A surface built from short helices and loops, with acidic, basic and amide side chains scattered among a few hydrophobic ones, poses a problem of compensation. Each polar group that a binder covers gives up water and needs a new partner, and the nonpolar patches in between must be fitted as well. Here the surface belongs to the YjcQ protein from Enterococcaceae, and the binder is an antibody Fv.

The target sequence is: MKNIQMPSESEYVLTAMYKEFLDRYKNGIPRNKAKIFGHQSNIGNLVPEIWEEDLKGLLDELKELGLISATGGSDIYQYVSLTTNGISYMEYRAGNKIEDAIKSLVSLKSLLPSNK

The starting antibody is: VH: DVQLQESGPSLVKPSQTLSLTCSVTGDSLTSGRWSWIRKFPGNRLEYMGYVTFNGKILYNPSLKSRISITRDTSKNQYYLDLNSVTTEDTATYYCANTADGYWGQGTLVTVSA VL: DIVLTQSPATLSVTPGNSVSLSCRASQSVGDVLHWYQQKSHESPRLLIKAAWILISGIPSRFSGSGSGTDFTLSINSVETEDFGMYFCQQHNFKSATFGGGTKLEIK

This is the structural model for those sequences.
């Protein structure tokens, strides 16, 4: 699973969630709680460049890959978390330091569409 | 370090347009969410709206007919225009990147004849 | 529109005592509820995001709880630097609103 191919927008969302997970852990939140994102809008607030309608589809892709769990609602997930596989994938890709996750996030953000 | 700074007139007459500039240093407008928020006398806060680098905009519905938020990425500035102001628009105006927790100092704008 | 009602409007407390501030939403916001502090002549400062996540650099005496419509900010052993205004905010992808605020002042 360490060489999963995915669109850059999906990887951007996953990396943003992982950076937040690392920040929570660094600030004293246990891993089992740090991985919990709750309502989809909490993830949308981490990636405000993504339309919420598009965000649902990107989360669907991450769920199908087993990198997140997501349940609830017909149009908006009510409970989202990183899975153990999602955390392991990101540790392999971006390391376990928040500085490296930030660097990866910046790189991925540069690949997003722009409406200049 | 990211810094935001509001600038513009401190006094605007009723029926005119209130125009403010937020100058951002230490980060690029090409990332994140860039907001305007105001604080009325009596300490009530109102979220006015935001713009992202890819042009996504949210306006507070109560302001939708009068508000415009724009940006100039080459100057690393974004702007607030609030049309047809009344004395009830007197407030301290803040620019902010709320996702990262950065706020400007705020600028008091008084709407008065 | 979602209305956030904060109570009490003013809370007087002696330093060292603990307090709880309430925020009630007119309809469910899930856990997408944030808490801000604003001291006199300062910009708002984010304390808690997503109902319970303490922001880096914020003292551990602050905590948040709740989901749906009823939310609480707790301050354990209030310090003199904690006096000021506290606002709750909901901010999902379609709307953003603040509560009316609670003023925390010295008794």
């Amino acid at each position: 699973m360490k060489n999963i191919q995915m669109p850059s927008e999906s990887e951007y969302v996953l990396t943003a969630m992982y950076k937040e997970f690392l920040d929570r852990y660094k600030n004293g939140i246990p891993r089992n709680k740090a991985k919990i994102f709750g309502h989809q809008s909490n993830i949308g607030n981490l990636v405000p460049e993504i339309w919420e309608e598009d965000l649902k589809g990107l989360l669907d892709e991450l769920k199908e890959l087993g990198l997140i769990s997501a349940t609830g609602g017909s149009d908006i997930y009510q409970y989202v978390s990183l899975t153990t596989n999602g955390i392991s994938y990101m540790e392999y890709r971006a390391g376990n330091k928040i500085e490296d996750a930030i660097k990866s996030l910046v790189s991925l953000k540069s690949l997003l569409p722009s409406n200049k | 370090d990211v810094q935001l700074q509001e600038s513009g007139p401190s006094l605007v007459k009723p029926s005119q347009t209130l125009s403010l500039t937020c100058s951002v240093t230490g980060d690029s407008l090409t990332s994140g969410r860039w907001s305007w928020i105001r604080k009325f006398p009596g300490n009530r806060l109102e979220y006015m709206g935001y713009v992202t680098f890819n042009g996504k905009i949210l306006y507070n519905p109560s302001l939708k007919s009068r508000i415009s938020i724009t940006r100039d990425t080459s100057k690393n500035q974004y702007y607030l225009d609030l049309n047809s102001v009344t004395t009830e628009d007197t407030a301290t105006y803040y620019c902010a990147n709320t996702a990262d927790g950065y706020w400007g100092q705020g600028t008091l704008v008084t709407v008065s004849a | 529109d979602i209305v956030l009602t904060q109570s009490p409007a003013t809370l007087s407390v002696t330093p060292g005592n603990s307090v709880s501030l309430s925020c009630r939403a007119s309809q469910s916001v899930g856990d997408v509820l944030h808490w801000y502090q604003q001291k006199s002549h300062e910009s708002p400062r984010l304390l808690i995001k997503a109902a319970w996540i303490l922001i880096s650099g914020i003292p551990s005496r602050f905590s948040g709880s709740g989901s749906g419509t009823d939310f609480t900010l707790s301050i354990n052993s209030v310090e003199t630097e904690d006096f000021g205004m506290y606002f709750c905010q909901q901010h999902n992808f379609k709307s953003a609103t603040f509560g009316g605020g609670t003023k925390l002042e010295i008794k």

Heavy-chain residues carry the prefix H:, light-chain residues L:, and target residues none. Numbering runs sequentially along each chain and follows no antibody scheme. All structures and effects on binding described here are inferred by computation, not observed.

In the starting model, CDR-H1 and CDR-H2 gather around N45 and the loop from P48 to W51. CDR-L1 meets H39, S41 and N42, CDR-L2 covers R24, I29 and K33, and framework residue L:K49 pairs with E20. This design is the first lead, and each candidate is made from, and compared with, the current lead.

The first candidate combines H:R33->M and L:S56->F, and is predicted to destabilize the complex severely. In the lead, the arginine hydrogen bonds to N45 and lies against P48, while the serine only grazes N27. The candidate cannot be placed reliably on the target. Methionine keeps a long chain but lacks the guanidinium donors, a plausible cause, although the phenylalanine may contribute.

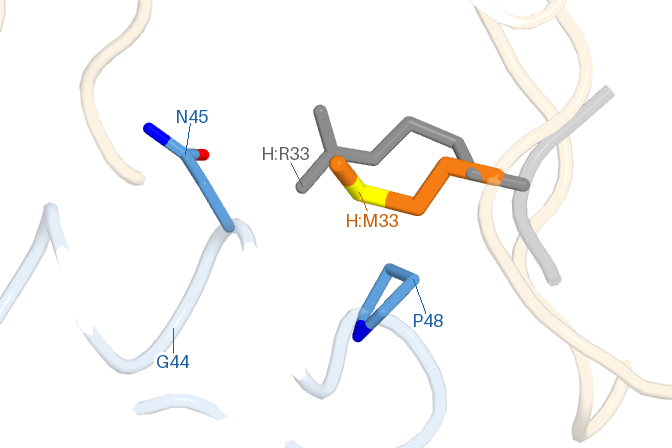
H:R33->M is overlaid on the lead's pose near G44, N45 and P48, with the old side chain gray, the new one orange and the target blue. These views use one predicted model apiece and draw its polar contacts as dashes; a bond that most other predictions lack is treated as absent in the text.

With L:G30->H and L:I53->L, a large stabilization is predicted. The glycine makes no lasting contact, whereas histidine reaches H39 and Q78, offering a ring that suits both an aromatic and an amide neighbor. Leucine rests against R24 much as isoleucine does. Elsewhere, H:K56 gains a hydrogen bond to the P48 backbone and L:F93 meets G44 and L55. The histidine is the more obvious explanation, but the pair is not separated. Both mutations enter the current lead.

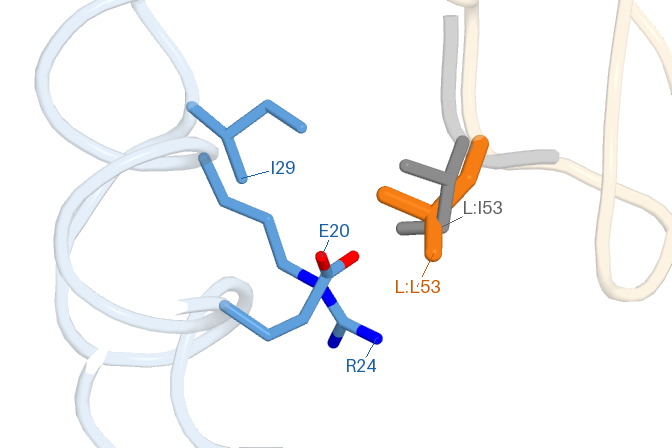
L:I53->L is shown with E20, R24 and I29.

Next come H:R33->Y, H:A99->S, L:H30->Y and L:K94->H, which together are predicted to destabilize the complex greatly. No dependable binding mode emerges. The alanine and lysine are marginal contacts, so suspicion falls on the tyrosines: one replaces the flexible arginine at N45 and P48, and the other puts a larger ring beside H39 and Q78.

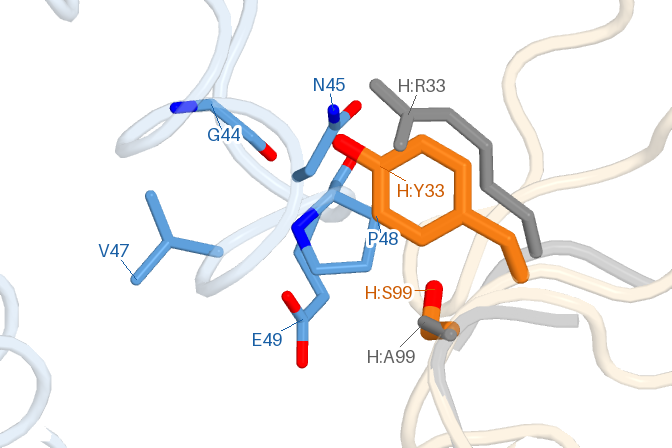
H:R33->Y and H:A99->S are overlaid on the lead's pose near N45, P48 and E49.

On its own, H:G32->R is predicted to be strongly destabilizing. The glycine sits at the edge of P48 and E49, and with arginine the antibody's position becomes uncertain. A cation near a glutamate looks attractive, but there may be no room for it, or the loop may need a backbone shape that glycine adopts most easily.

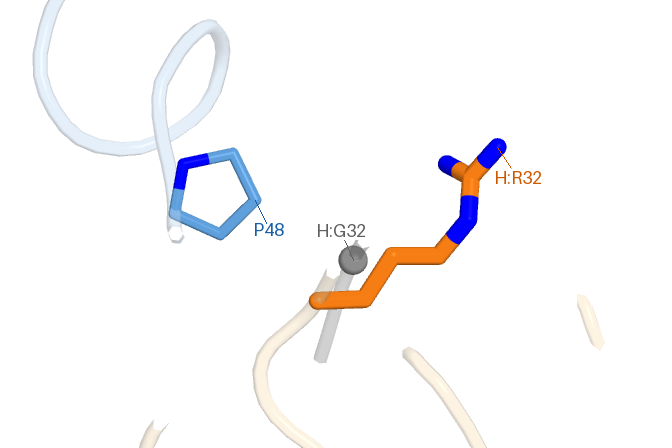
H:G32->R is shown beside P48.

H:A99->P leaves the predicted stability about the same. Alanine in CDR-H3 only brushes N45, and proline makes no persistent contact, so little seems to be at stake in this exchange. The lead keeps alanine.

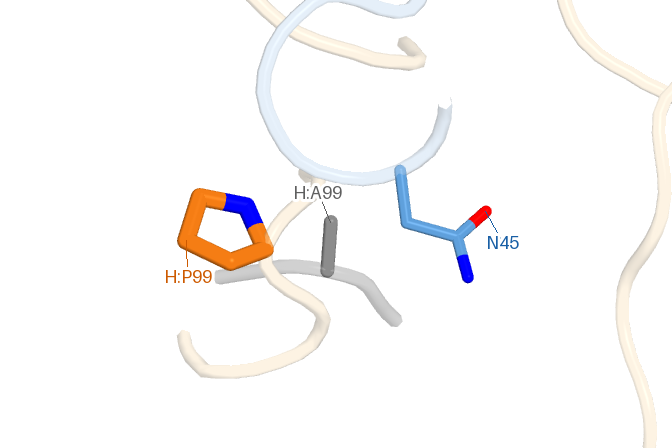
H:A99->P is shown beside N45.

The pair H:F53->T and L:S56->L is predicted to destabilize the complex markedly. Phenylalanine lies against E49, where a ring can cover the glutamate's methylene groups, and the shorter threonine loses that contact. Leucine still touches N27 but cannot form the hydrogen bond that serine makes in this lead. Either loss could matter.

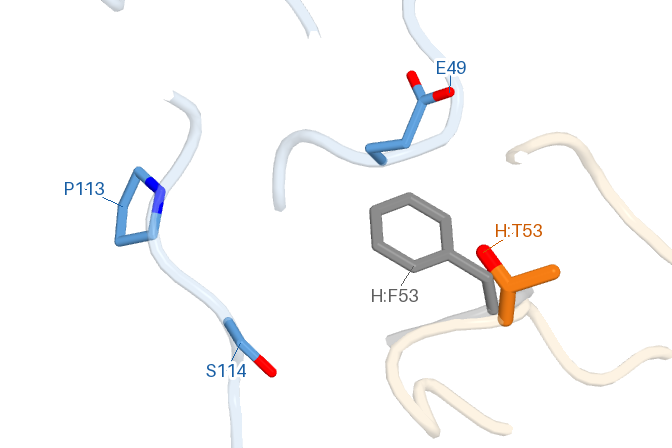
H:F53->T is shown with E49, P113 and S114.

A large predicted destabilization follows from L:D31->S alone. The aspartate hydrogen bonds to the H39 backbone and to N42, and with serine no credible arrangement of the complex is found. Serine is polar too, but its short, neutral hydroxyl probably cannot bridge these partners as a branched carboxylate does.

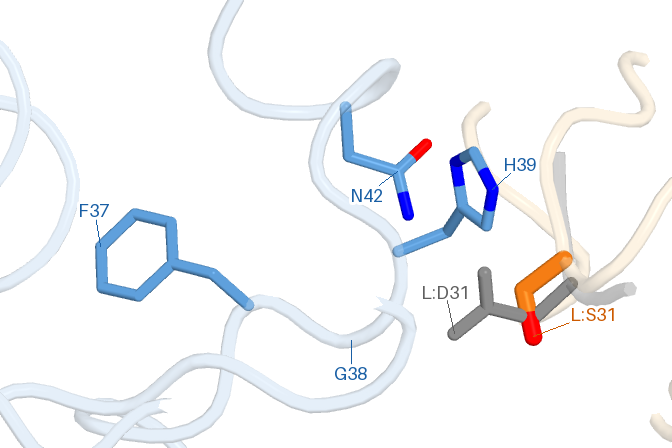
L:D31->S is overlaid on the lead's pose near F37, G38, H39 and N42.

Combining L:H30->S with L:H91->K is predicted to destabilize the complex sharply. The first mutation removes the ring beside H39 and Q78, and the second alters a residue whose backbone hydrogen bonds to N45. Lysine retains that backbone but could shift it by fitting differently within CDR-L3. The model is too uncertain to show which contacts survive.

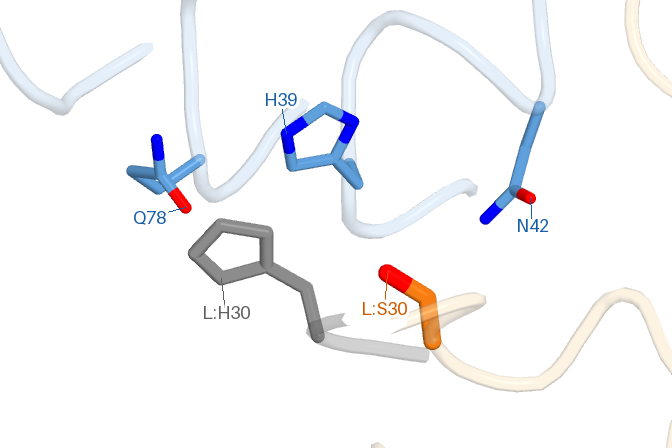
L:H30->S is shown with H39, N42 and Q78.

The candidate carrying H:S31->R, H:N54->D, L:K49->F and L:S56->K is predicted to be heavily destabilized. It has no well-defined placement, so we can reason only from the lead. Phenylalanine cannot replace the lysine's salt bridge to E20. Aspartate lacks the amide donor with which H:N54 can bond to the E49 backbone, and it brings like charges together. The two serines, one near K109 and one bonded to N27, also give way to long cations.

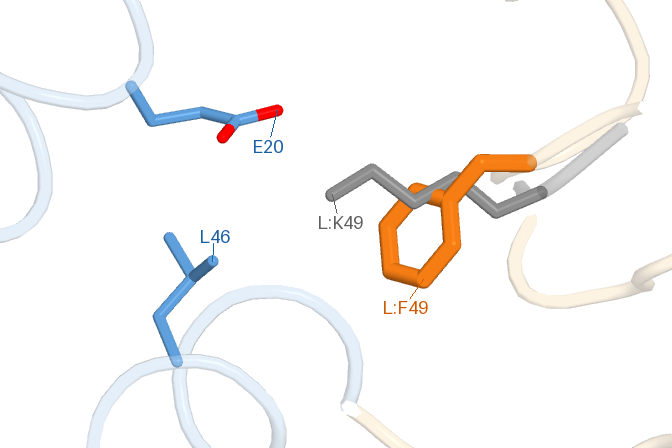
L:K49->F is overlaid on the lead's pose near E20 and L46.

Taken alone, L:H30->S is predicted to destabilize the complex greatly. The ring that meets H39 and Q78 is gone, and again the binding mode is unresolved. This mutation is therefore enough to account for the earlier result with L:H91->K, whose own effect stays unknown. Since the starting design does dock with glycine here, lost contact may be only part of the explanation.

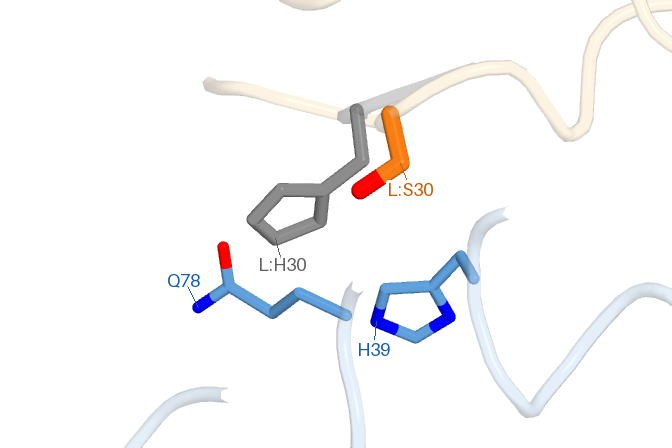
L:H30->S is overlaid on the lead's pose near H39 and Q78.

For H:T30->N with L:S56->K, the prediction is no appreciable change in stability. Threonine only skims E49 and K109, while the asparagine hydrogen bonds to K109 through its backbone. The new lysine touches N27 without serine's hydrogen bond and sits near the like charge of K26. Gain and loss may cancel, or both positions may matter little. Neither mutation is kept.

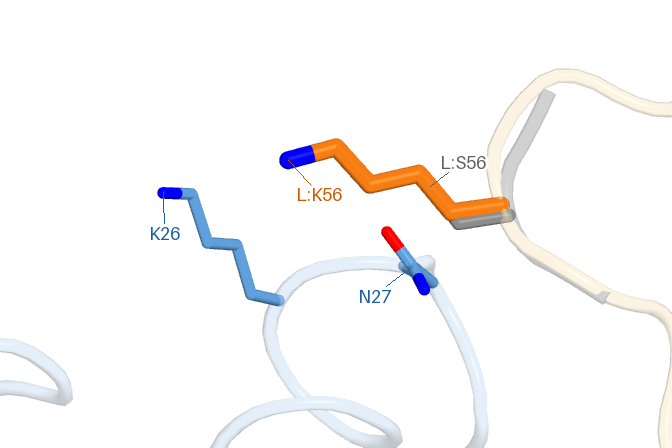
L:S56->K is shown with K26 and N27.

Together, H:T30->S, H:A99->T, L:K49->H and L:A50->Q are predicted to stabilize the complex. The richest change is at L:50, where alanine hardly reaches N42. Glutamine hydrogen bonds to R24 and the I36 backbone while nestling against F37 and N42, making use of an amide that both donates and accepts. Histidine trades the E20 salt bridge for a hydrogen bond. The two heavy-chain positions remain light contacts, and H:N54 now also touches W51. Glutamine is the likeliest source of the gain, though it is not isolated, and all four mutations pass into the current lead.

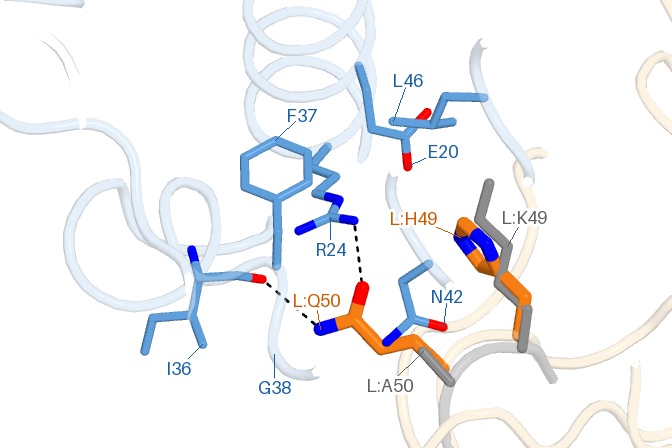
L:A50->Q and L:K49->H are shown with E20, R24, I36, F37 and N42.

The set H:T52->F, H:N54->W, L:Q50->L and L:F93->Y is predicted to cause a major destabilization. No trustworthy complex results. Large rings replace the threonine against P48 and E49 and the asparagine bonded to the E49 and P113 backbones, which may crowd CDR-H2. Leucine cannot make glutamine's hydrogen bonds, and tyrosine adds a hydroxyl near E52. The blame cannot be apportioned.

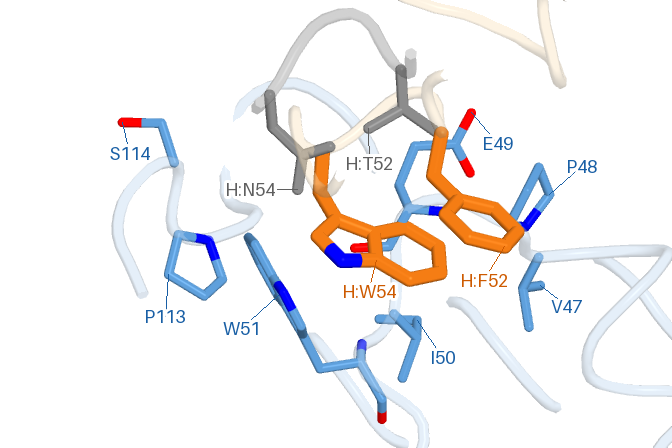
H:N54->W and H:T52->F are overlaid on the lead's pose near P48, E49, W51 and P113.

When H:F53->V accompanies H:T99->F, the complex is predicted to be greatly destabilized. Valine probably cannot span E49 and K109 as the ring does, and phenylalanine may be too bulky where threonine just reaches N45 and P48. With the docking uncertain, both ideas remain conjecture, though the first agrees with the earlier threonine at H:53.

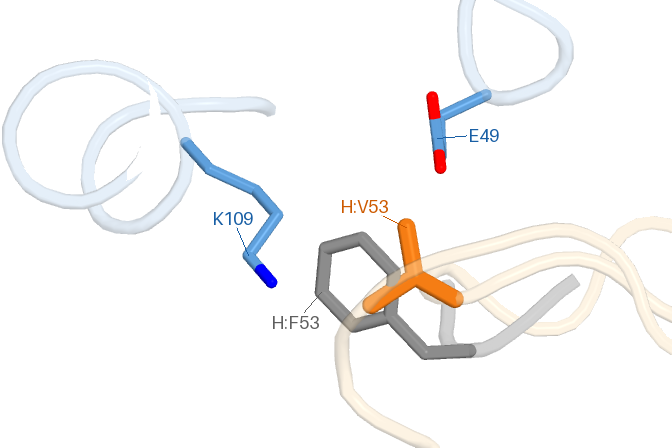
H:F53->V is overlaid on the lead's pose near E49 and K109.

H:S31->Q, H:N54->R, H:K56->W and H:T99->Q jointly bring a steep predicted destabilization. Arginine loses the asparagine's hydrogen bonds to the E49 and P113 backbones and makes only glancing contacts. Tryptophan still lies against W51 but gives up the lysine's bonds to the P48 and I50 backbones. Glutamine at H:31 gains contact with K109, and that at H:99 stays marginal. H:R33, H:T52 and H:F53 also lose packing. The pattern suggests that added bulk does not substitute for donors aimed at exposed backbone carbonyls.

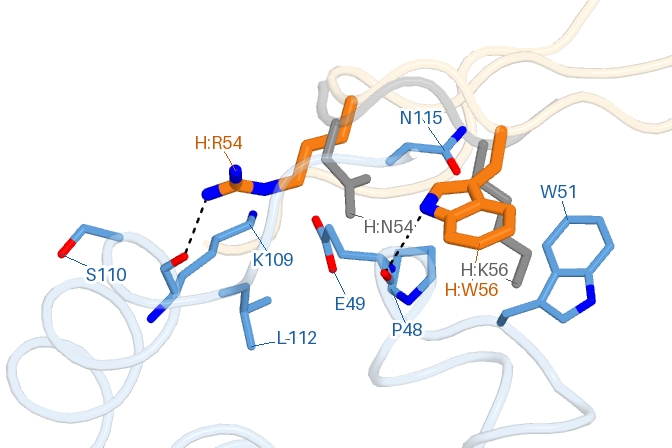
H:N54->R and H:K56->W are shown with P48, E49, W51 and N115.

H:S30->E is predicted neither to stabilize nor to destabilize the complex noticeably. Like serine, glutamate only grazes K109, and no salt bridge appears, perhaps because both charges stay well solvated. Elsewhere, the hydrogen bond to N27 passes from L:S56 to the L:L54 backbone, and H:N54 slips off W51. Serine stays in the lead.

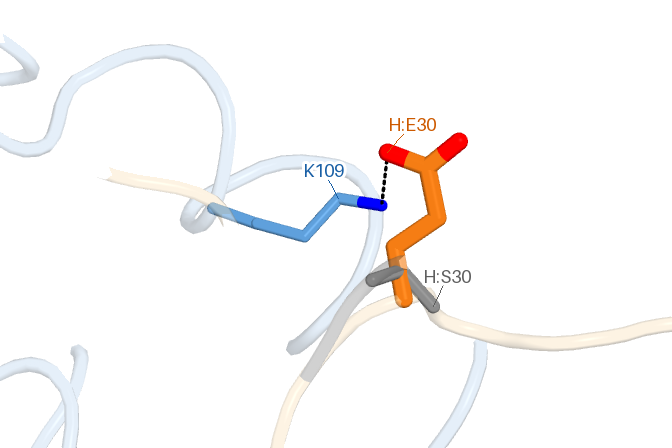
H:S30->E is shown beside K109.

With H:S31->G, H:G32->N, H:N54->D and L:Q50->Y, the predicted destabilization is large. The antibody finds no settled position. The first two mutations move a glycine along CDR-H1, possibly disturbing the backbone hydrogen bond from H:G32 to E49. Aspartate again removes the donor at H:54, and tyrosine puts a rigid ring where glutamine fits among R24, F37 and N42. Any of these could be responsible.

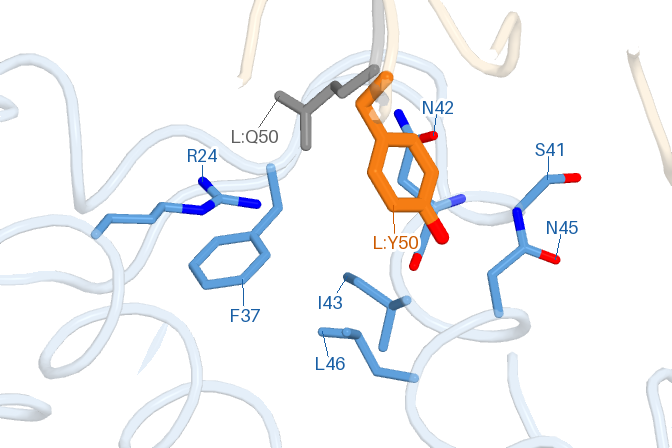
L:Q50->Y is overlaid on the lead's pose near R24, F37 and N42.

The single mutation L:L53->V is predicted to stabilize the complex. Leucine touches R24 and I29, whereas valine keeps only R24, so the local contacts do not explain the gain. The smaller side chain may let the antibody settle differently: H:S31 closes on K109, H:T99 closes on P48, and the L:L54 backbone takes over the N27 hydrogen bond from L:S56. This candidate becomes the current lead.

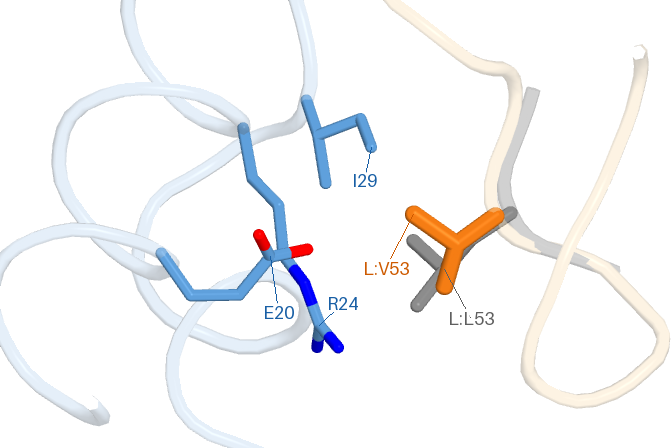
L:L53->V is shown with E20, R24 and I29.

That lead is the best design overall, with a confidently modelled interface and a large predicted stabilization relative to the start. It carries H:T30->S, H:A99->T, L:G30->H, L:K49->H, L:A50->Q and L:I53->V.

Its sequence is: VH: DVQLQESGPSLVKPSQTLSLTCSVTGDSLSSGRWSWIRKFPGNRLEYMGYVTFNGKILYNPSLKSRISITRDTSKNQYYLDLNSVTTEDTATYYCANTTDGYWGQGTLVTVSA VL: DIVLTQSPATLSVTPGNSVSLSCRASQSVHDVLHWYQQKSHESPRLLIHQAWVLISGIPSRFSGSGSGTDFTLSINSVETEDFGMYFCQQHNFKSATFGGGTKLEIK

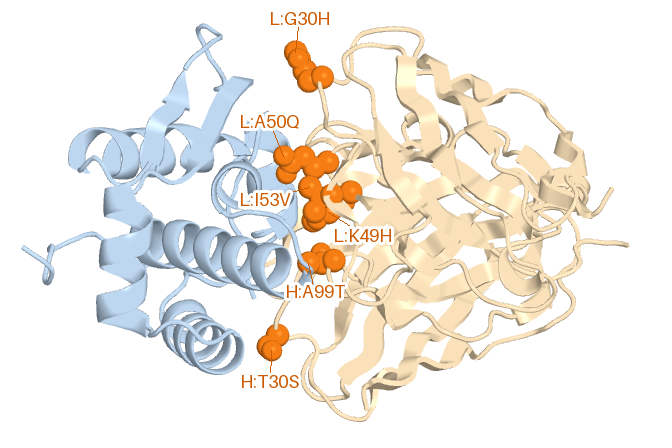
The whole final complex is shown with the target pale blue, the antibody pale orange and the side chains that differ from the start as orange spheres.

For this target, the predictions favor well-placed polar groups, many of them bonded to the target's backbone. Single mutations give the firmest guidance: histidine at L:30 beside H39, aspartate at L:31 for the H39 backbone and N42, glycine at H:32 next to E49, and a compact valine at L:53 against R24. Combined mutations suggest, less certainly, arginine at H:33 for N45 and P48, an aromatic ring at H:53 across E49 and K109, and donors at H:54 and H:56 for the backbone from P48 to I50. They also point to glutamine at L:50 among R24, I36, F37 and N42, and a hydrogen-bonding partner for E20 at L:49.

H:30, L:56 and, for compact residues, H:99 appear more permissive. The predictions argue against shrinking L:30 or L:31 to serine, crowding H:32, or exchanging the hydrogen-bonding side chains of CDR-H2 for bulky ones. They also give no reward for a charge added merely because its opposite lies nearby.